How a nanobody's first loop meets a YafQ-family toxin

The target is a YafQ-family toxin from Gammaproteobacteria, the toxin half of a bacterial toxin-antitoxin pair. The binder is a nanobody of 124 residues. Every structure and outcome below was computed by a model; none was measured in an experiment. Residues are numbered sequentially along each chain.

Target sequence: MRTIERSSAFKKDWKRVLANPRHKQIESQLVPVLERLVQDLHLEDSLRDHGLVGNWNGYRECHIKPDLLLIYSVQIDGVLRLARIGSHSELF

Starting nanobody: QVQLVESGGGLVQAGGSLRLSCAASRRLYLYDAMAWFRQAPGKEREFVAKIDLDDDSTTYGDSVKGRFTISRDKGKNTVYLQMDSLKPEDTAVYYCAAALVKPEGLGPEGYDYWGQGTQVTVSS

Structure prediction before any mutation:
Amino acid sequence: MRTIERSSAFKKDWKRVLANPRHKQIESQLVPVLERLVQDLHLEDSLRDHGLVGNWNGYRECHIKPDLLLIYSVQIDGVLRLARIGSHSELF
Amino acid sequence: QVQLVESGGGLVQAGGSLRLSCAASRRLYLYDAMAWFRQAPGKEREFVAKIDLDDDSTTYGDSVKGRFTISRDKGKNTVYLQMDSLKPEDTAVYYCAAALVKPEGLGPEGYDYWGQGTQVTVSS
């Protein structure tokens, strides 16, 4: 099982997301995804998980909600690194 | 969002011990820190102890250092406060708090979620 590490940007993103009334139940949607990722389990197709390119090379993105993206990296050292969470316009 | 429930308070004689628990409704890996604060009647809320959830490092208020120990059980999403060598001055309502981002100071303003508190009364 992997250790979760959060970037400083993710921590700020997460606080912003939890303050948004549209996302008041978001923990119940995010936690199951993280539990699968720490076990190296495949994500459901509905999450549209995929690799990123360019400046995000080595990172992956999935859709916790249609308008809420998680950017993460599964690292060789056994870490699951959470890089960003937010809408496409907030993150790109 | 996380809900925090404190338990383990009560009446104890000076020199005795109590263990407080703070149960969180969600796994804590989305939070930076958990802390205990206390408030005696007519006084401001006072920092007691903090645990950093990234590395389990701990910080204590001067009045409790050496007597109180904060710890956690990752499997149960629970934070504990072991209180030894209790004094009448420790009488207060004890609150559990969680911070989404590591607080810059020891004050209560850095914490985003709070429990309802549990009463600790230390008699002489």
């Amino acid at each position: 099982m992997r250790t979760i590490e959060r970037s400083s940007a993710f921590k700020k993103d997460w606080k912003r997301v939890l303050a948004n009334p549209r996302h008041k139940q978001i923990e119940s949607q995010l936690v199951p995804v993280l539990e699968r990722l720490v076990q190296d389990l495949h994500l459901e197709d509905s999450l549209r998980d995929h690799g990123l390119v360019g400046n995000w090379n080595g990172y992956r993105e999935c859709h916790i909600k249609p308008d809420l993206l998680l950017i993460y990296s599964v690292q060789i050292d056994g870490v699951l690194r959470l890089a960003r969470i937010g809408s496409h316009s907030e993150l790109f | 969002q996380v809900q925090l429930v404190e338990s383990g308070g009560g009446l104890v004689q000076a020199g005795g011990s109590l263990r407080l628990s703070c149960a969180a409704s969600r796994r804590l890996y989305l939070y930076d820190a958990m802390a205990w604060f206390r408030q005696a009647p007519g006084k401001e809320r006072e920092f007691v102890a903090k645990i950093d959830l990234d590395d389990d490092s701990t910080t204590y208020g001067d009045s409790v250092k050496g007597r109180f120990t904060i710890s956690r059980d990752k499997g149960k999403n629970t934070v504990y406060l072991q209180m030894d060598s209790l004094k009448p001055e420790d009488t207060a309502v004890y609150y559990c708090a969680a911070a989404l981002v590591k607080p810059e100071g020891l004050g209560p303003e850095g914490y985003d979620y709070w429990g309802q508190g549990t009463q600790v009364t230390v008699s002489s």

The nanobody sat mainly on two target helices, one running through Phe10, Trp14 and Leu18, the other through Glu27, Leu34 and Glu35, with strand residues Ile4 and Arg6 beside them. The surface mixes greasy patches with charges of both signs. CDR1 did most of the work. Its Arg26 and Arg27 formed salt bridges with the target's Glu27 and Glu35. Tyr29 lay against Ile4, Leu34 and Glu35 and hydrogen-bonded to Glu35, while Leu30 nestled among Phe10, Trp14 and the target's own Leu30. Tyr31 hydrogen-bonded to Glu27, and the backbones of residues 29 to 31 all hydrogen-bonded to Arg6. Asp32, with Asp54 of CDR2, made salt bridges to Arg6 and Lys11. From CDR3, Leu100 touched Lys15 and Leu18, and Asp112 paired with Lys15. This nanobody was the first template, the design against which each change was compared.

The first round made the change Y31I, in CDR1. The variant was predicted to bind about as tightly as the template, which was kept. Tyr31's hydrogen bond to Glu27 disappeared, but the backbone bond to Arg6 survived. Isoleucine cannot hydrogen-bond through its side chain, so the bond to Glu27 was probably not essential here.

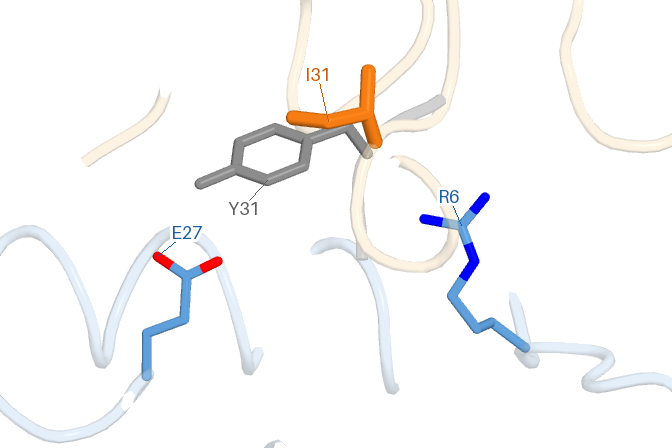
Y31I, with the old side chain in gray, the new one in orange, and the target's Arg6 and Glu27 in blue. These views use one predicted model apiece and draw its polar contacts as dashes; a bond that most other predictions lack is treated as absent in the text.

The second round combined Y29F and Y31F, removing a hydroxyl from each of two CDR1 tyrosines. The pair was predicted to bind more weakly, and the template stayed. The model gave no trustworthy placement for the variant, so its new contacts cannot be read. Loss of the hydroxyl bonds to Glu35 and Glu27 may have contributed, but the two changes cannot be separated.

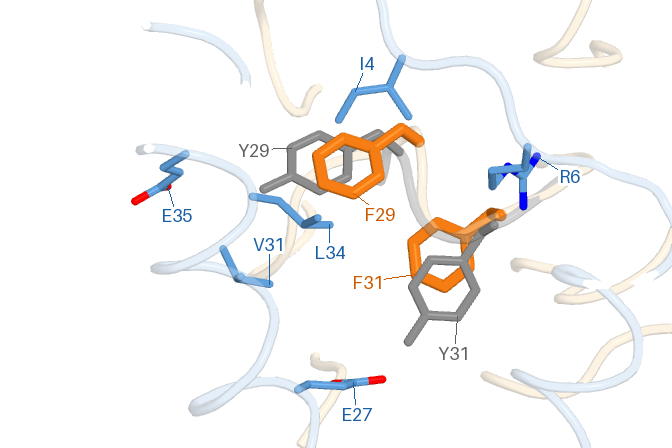
Y29F and Y31F, shown with the target's Ile4, Arg6, Glu27, Val31, Leu34 and Glu35.

Next came Y29N together with D32Y, also in CDR1. This variant was predicted to bind much more weakly, so the template was unchanged. Again no reliable placement emerged. In the template, Tyr29 covered Ile4 and Leu34 while Asp32 paired with Arg6 and Lys11. Asparagine is smaller and tyrosine uncharged, so both roles were probably weakened, though the share of each is unknown.

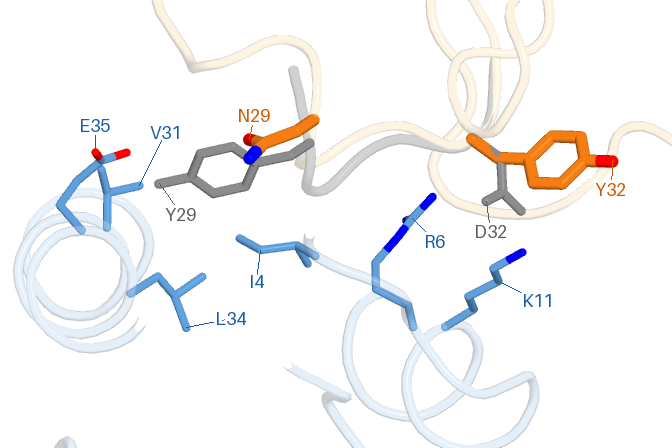
Y29N and D32Y, laid onto the earlier design's pose, with the target's Ile4, Arg6, Lys11, Val31, Leu34 and Glu35.

The fourth round made the change L106Y, in CDR3. It was predicted to bind more tightly and became the new template. Neither the old leucine nor the new tyrosine had a steady contact with the target. Elsewhere, Leu30 gained contact with Glu27, while Arg26 and Arg27 lost some packing against Ser28 and Glu35. These small shifts do not explain the gain.

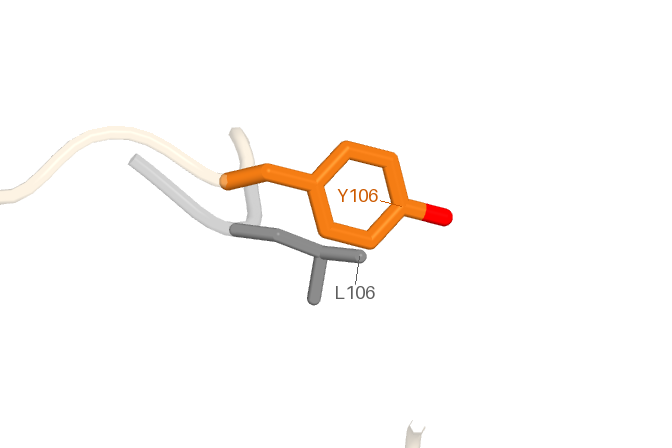
L106Y, where no target residue lies close enough to be drawn.

In the following round the change was Y31P. The result was predicted to bind more weakly, and the L106Y template was retained. The whole pose moved: Pro31 kept only a marginal contact with Arg6, Arg26 came away from Glu27, and Arg27 gave up its salt bridge with Glu35 for a hydrogen bond to the backbone of the target's Arg2. Proline's rigidity may have disturbed the loop.

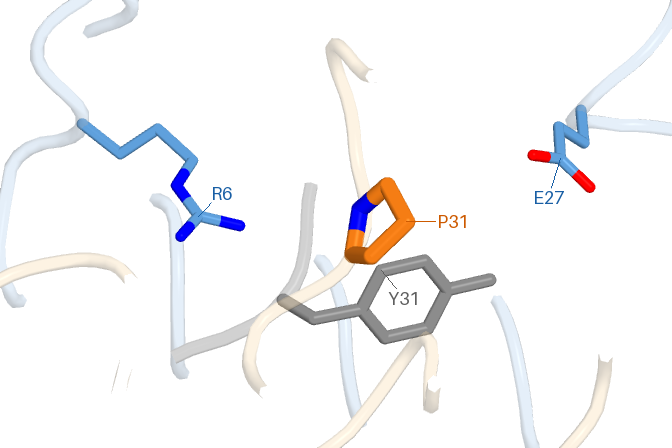
Y31P, with the target's Arg6 and Glu27.

R27W then replaced a charged CDR1 side chain with a large aromatic one. It was predicted to bind more weakly, leaving the template in place. Arg27 had paired with Glu35; Trp27 lay instead against Glu27, Ser28 and Val31. Tyr29 also lost its hydrogen bond to Glu35. The new packing probably did not repay the lost charge pairing beside this acidic residue.

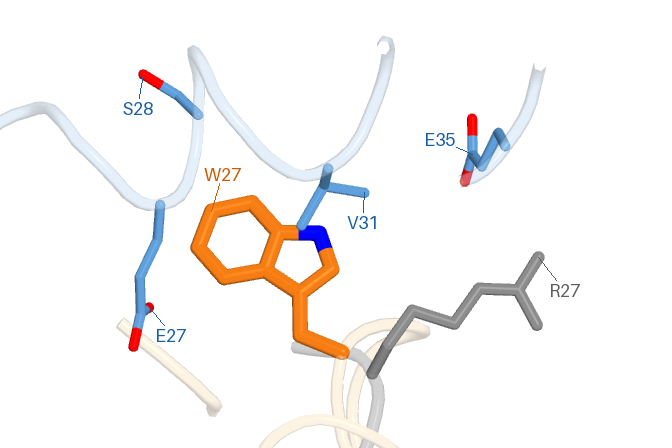
R27W, with the target's Glu27, Ser28, Val31 and Glu35.

The seventh round tested Y31R. Its predicted binding was much weaker, and the template did not change. Tyr31 had faced Glu27, an acidic residue that might seem to welcome arginine. However, the model found no dependable placement, so the contacts offer no explanation for the drop.

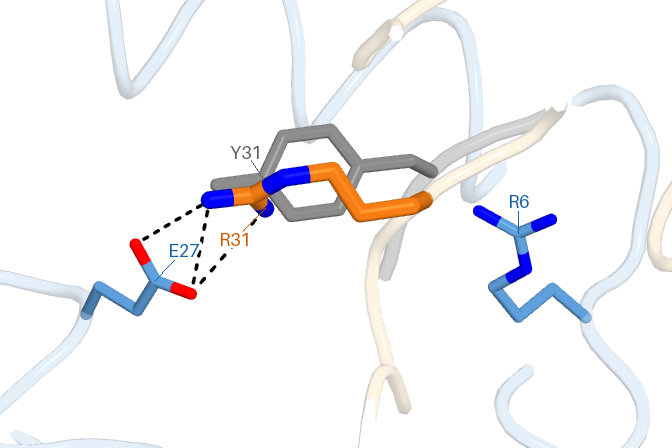
Y31R, with the target's Arg6 and Glu27.

Y29V came next, swapping the CDR1 tyrosine for a small greasy residue. The variant was predicted to bind more weakly, so the template stood. Val29 left Ile4 and Leu34 and settled against Trp14, Glu27 and Val31, with its backbone hydrogen-bonded to Trp14. The bond to Glu35 was gone, and Leu30 lost its own backbone bond to Trp14. Valine is probably too short, and lacks the polar group, to do tyrosine's job.

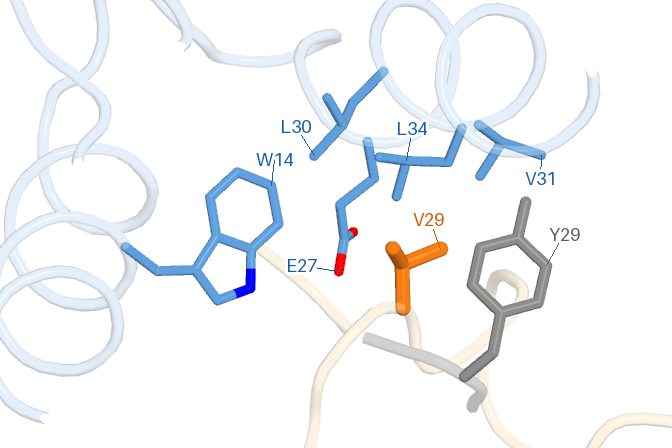
Y29V, with the old binder laid onto the new pose and the target's Trp14, Glu27, Leu30, Val31 and Leu34.

Another change at the same position, Y29S, followed. It was predicted to bind much more weakly and was not carried forward. Ser29 kept the backbone hydrogen bond to Arg6 but lost all of tyrosine's side-chain contacts, and neighboring Leu30 came away from Phe10 and Glu27. So small a side chain likely left the greasy surface around Ile4 and Leu34 uncovered.

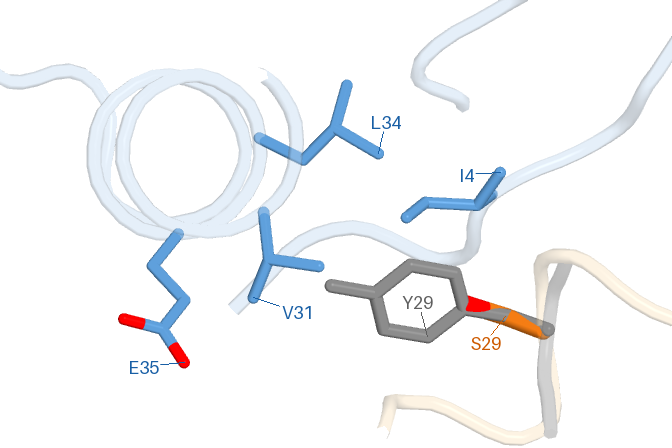
Y29S, with the target's Ile4, Val31, Leu34 and Glu35.

The tenth round made the change L30F, at the greasy center of CDR1. The outcome was a prediction of weaker binding, and the template remained. Phe30 still touched Trp14, Glu27 and the target's Leu30 and added Val31 and Leu34, but it lost Phe10, and its backbone bond moved from Trp14 to Arg6. The bulkier ring may simply fit this site less well than leucine.

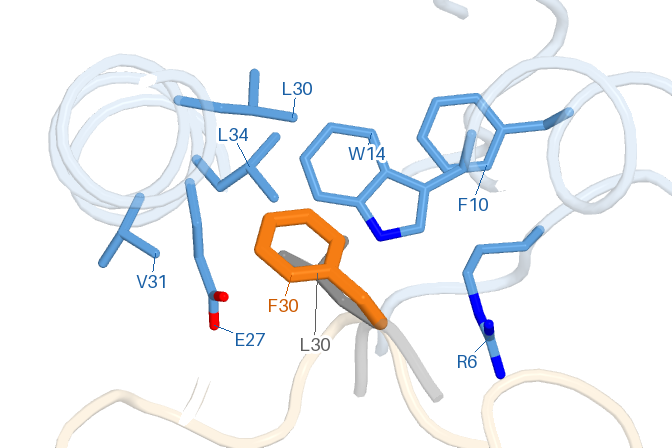
L30F, with the target's Arg6, Phe10, Trp14, Glu27, Leu30, Val31 and Leu34.

L100R put a positive charge into CDR3. It was predicted to bind more tightly and became the new template. Leu100 had rested on Lys15 and Leu18; Arg100 kept Leu18 and formed a salt bridge with Glu27. Arg27 lost its salt bridge with Glu35 and Tyr29 its backbone bond to Arg6, while Tyr29 gained packing on Glu35. The new opposite-charge pairing plausibly outweighed those losses.

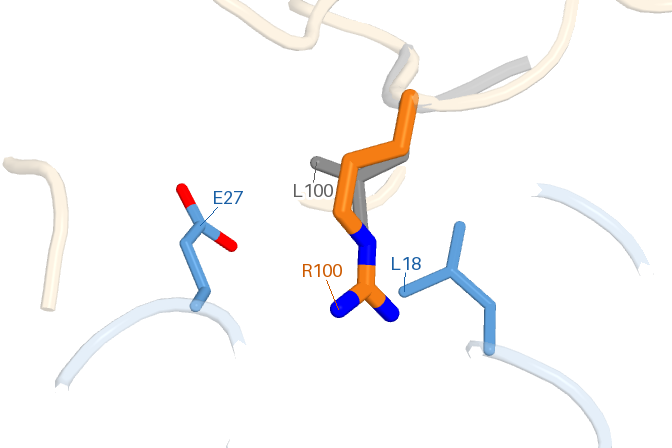
L100R, with the old binder laid onto the new pose and the target's Leu18 and Glu27.

Y31N was tried on this new template. The variant was predicted to bind more weakly, and the template was kept. Tyr31 had packed against Glu27 and hydrogen-bonded to it; Asn31 only grazed Glu27 and Arg6. The binder's Tyr113 picked up a hydrogen bond to Glu27, apparently without making up the difference. Asparagine's smaller size probably cost contact.

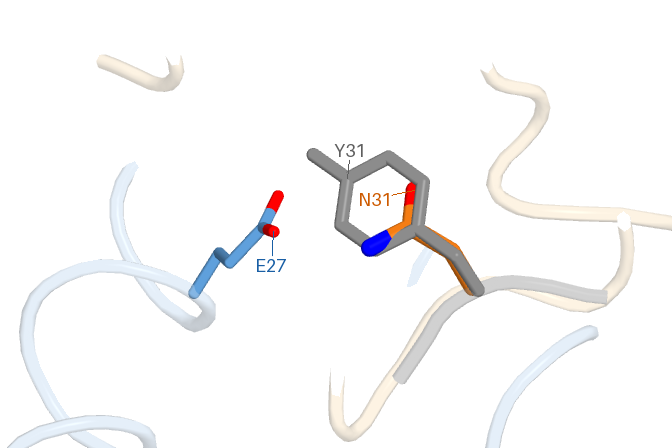
Y31N, with the target's Glu27.

A double change, Y29W with Y31R, came next. It was predicted to bind more weakly, and the template held. Trp29 covered the same residues as Tyr29, namely Ile4, Leu34, Glu35 and Val38, but lost the hydrogen bond to Glu35. Arg31 did form a salt bridge with Glu27, yet Arg26 lost its own. The two arginines may have competed for one acid, though the effects of the two changes cannot be divided.

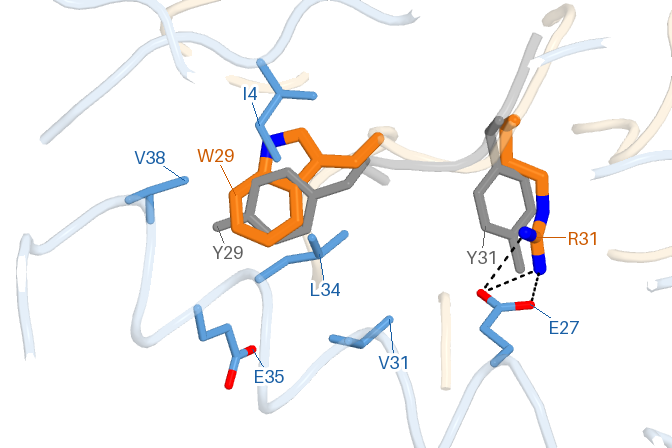
Y29W and Y31R, with the target's Ile4, Glu27, Val31, Leu34, Glu35 and Val38.

The next round made the change V101P, in CDR3. This was predicted to bind much more weakly and was set aside. The contacts alone do not account for the fall: Val101 had touched Lys15, and Pro101 kept that contact and added Leu18. Proline restricts the backbone, which may have strained the loop.

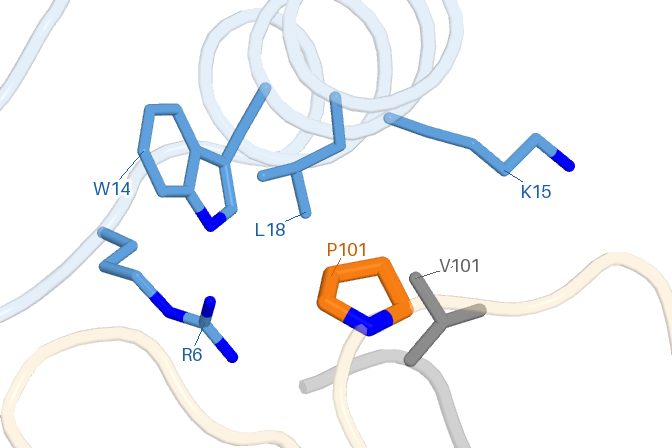
V101P, with the target's Arg6, Trp14, Lys15 and Leu18.

L30I was then paired with V101W. Together they were predicted to bind much more weakly, and the template was unaltered. Ile30 lost Phe10, Leu34 and the backbone bond to Trp14. Trp101 reached Trp14, Lys15 and Leu18, but Arg100 came away from Leu18. The large tryptophan may have crowded its neighbor, although neither change can be blamed alone.

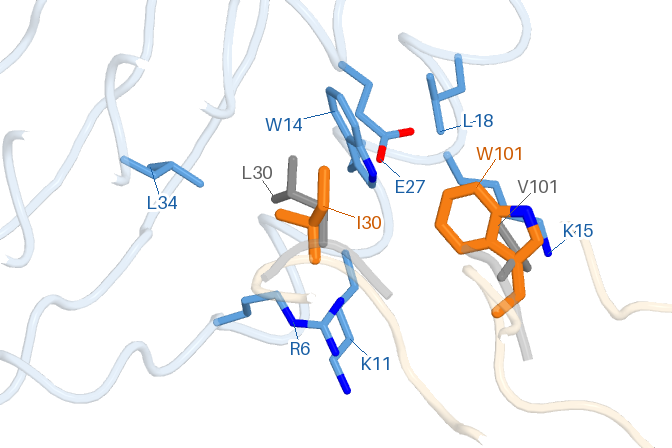
L30I and V101W, with the target's Arg6, Lys11, Trp14, Lys15, Leu18, Glu27 and Leu34.

A33V, in CDR1, was joined with D56G, in CDR2. The pair was predicted to bind more tightly and became the new template. None of the four side chains, old or new, had a steady contact with the target. The only recorded gain was Tyr29 packing on Val31, too little to explain the result or to say which change mattered.

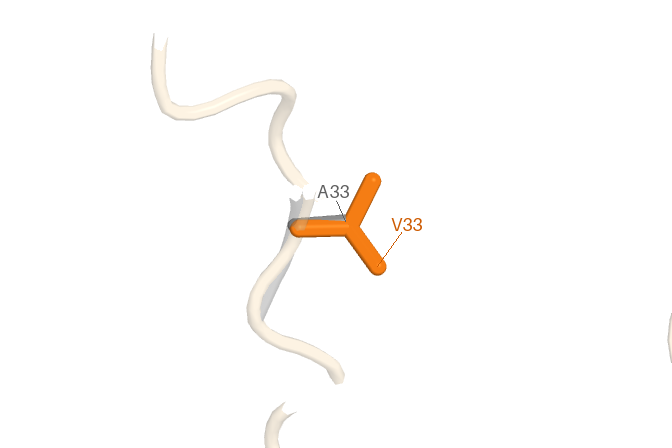
A33V, where no target residue lies close enough to be drawn.

L30P returned to the center of CDR1. It was predicted to bind much more weakly, so the template remained. Pro30 held on to Trp14 and made backbone hydrogen bonds to Arg6 and Trp14, but lost Phe10, Leu34 and the target's Leu30. Tyr29 also left Val31. Proline's smaller greasy surface probably covered too little of this patch.

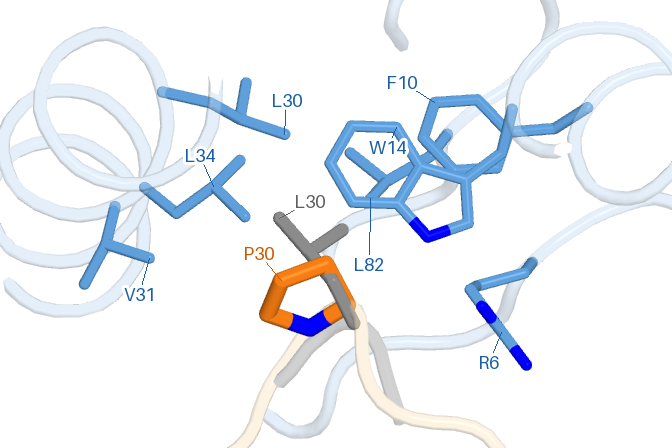
L30P, with the target's Arg6, Phe10, Trp14, Leu30, Val31, Leu34 and Leu82.

Y29N was next tested by itself. It was predicted to bind more weakly and was not adopted. Tyr29 had lain against Ile4, Val31, Leu34 and Glu35; Asn29 had no steady contact at all. Arg26 lost its salt bridge with Glu27, and Tyr31 its hydrogen bond there. A small polar side chain is probably a poor cover for this largely greasy patch.

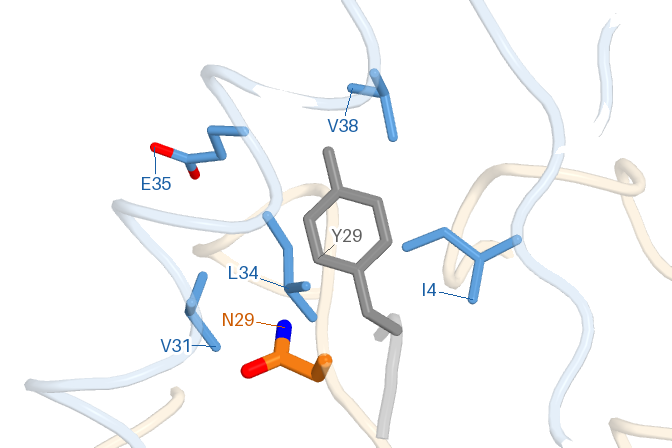
Y29N, with the target's Ile4, Val31, Leu34, Glu35 and Val38.

The nineteenth round joined Y29T and D32G. The variant was predicted to bind much more weakly, and the template stood. Thr29 kept only Ile4 of Tyr29's four partners, and Gly32, having no charge, lost the salt bridge to Arg6 and left just a trace of contact. Arg26 also let go of Glu27. Lost packing and lost charge probably both hurt, in unknown proportion.

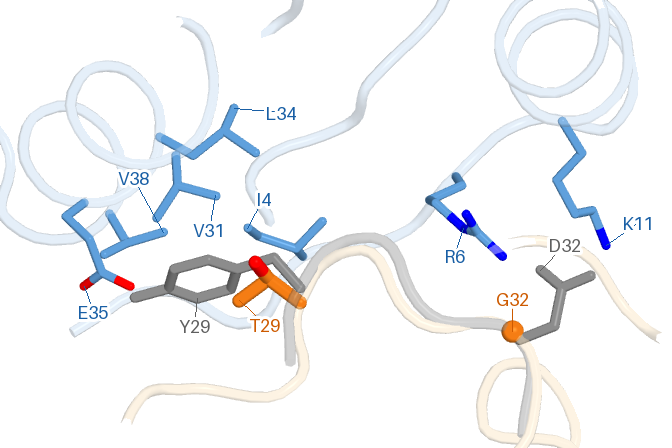
Y29T and D32G, with the target's Ile4, Arg6, Lys11, Val31, Leu34, Glu35 and Val38.

The best design was therefore the template from the A33V and D56G round, which also carried L106Y and L100R. It was predicted to bind much more tightly than the starting nanobody.

Final nanobody: QVQLVESGGGLVQAGGSLRLSCAASRRLYLYDVMAWFRQAPGKEREFVAKIDLDDGSTTYGDSVKGRFTISRDKGKNTVYLQMDSLKPEDTAVYYCAAARVKPEGYGPEGYDYWGQGTQVTVSS

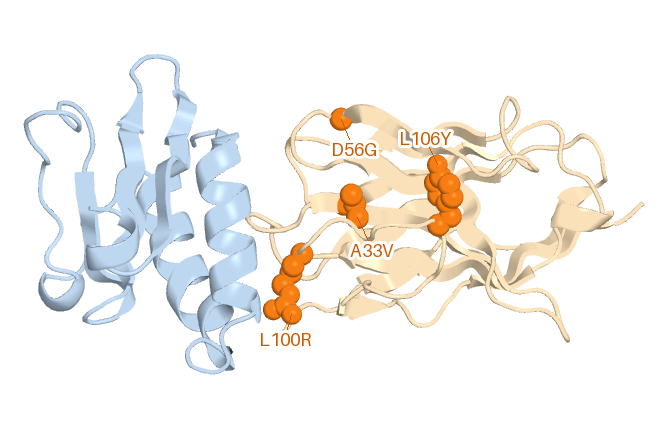
The whole final complex, with the target in pale blue, the binder in pale orange, and the side chains that differ from the start as orange spheres.

What this target wants, as far as the predictions show, is a CDR1 that is greasy at its center and charged at its edges. Position 29 favors tyrosine, which covers Ile4, Val31, Leu34 and Glu35. Valine, serine and asparagine were each predicted to be worse there alone; phenylalanine, tryptophan and threonine fared badly too, but only alongside other changes. Position 30 favors leucine, set among Phe10, Trp14, Leu30 and Leu34 of the target. Phenylalanine and proline were worse, as was isoleucine when paired with V101W.

Position 31 is more forgiving: isoleucine roughly matched tyrosine in the starting design, while proline, asparagine and arginine were disfavored. Charges should complement the target. Arginines at 26 and 100 pair with Glu27, and aspartates at 32 and 54 pair with Arg6, with Asp54 also reaching Lys11. Position 32 was changed only in company, so its importance is likely rather than isolated. Arg27 ended against Met1 instead of Glu35, so the earlier failure of tryptophan there may not carry over. At 101, valine beside Lys15 is favored over proline, while tryptophan was tested only with L30I.

The predictions thus advise against small polar residues at 29, proline at 30, 31 or 101, and an extra arginine at 31 near the already paired Glu27. They also favor L106Y and the A33V and D56G pair, none of which touches the target steadily. Positions away from the interface therefore deserve testing, even when the contacts cannot say why they help.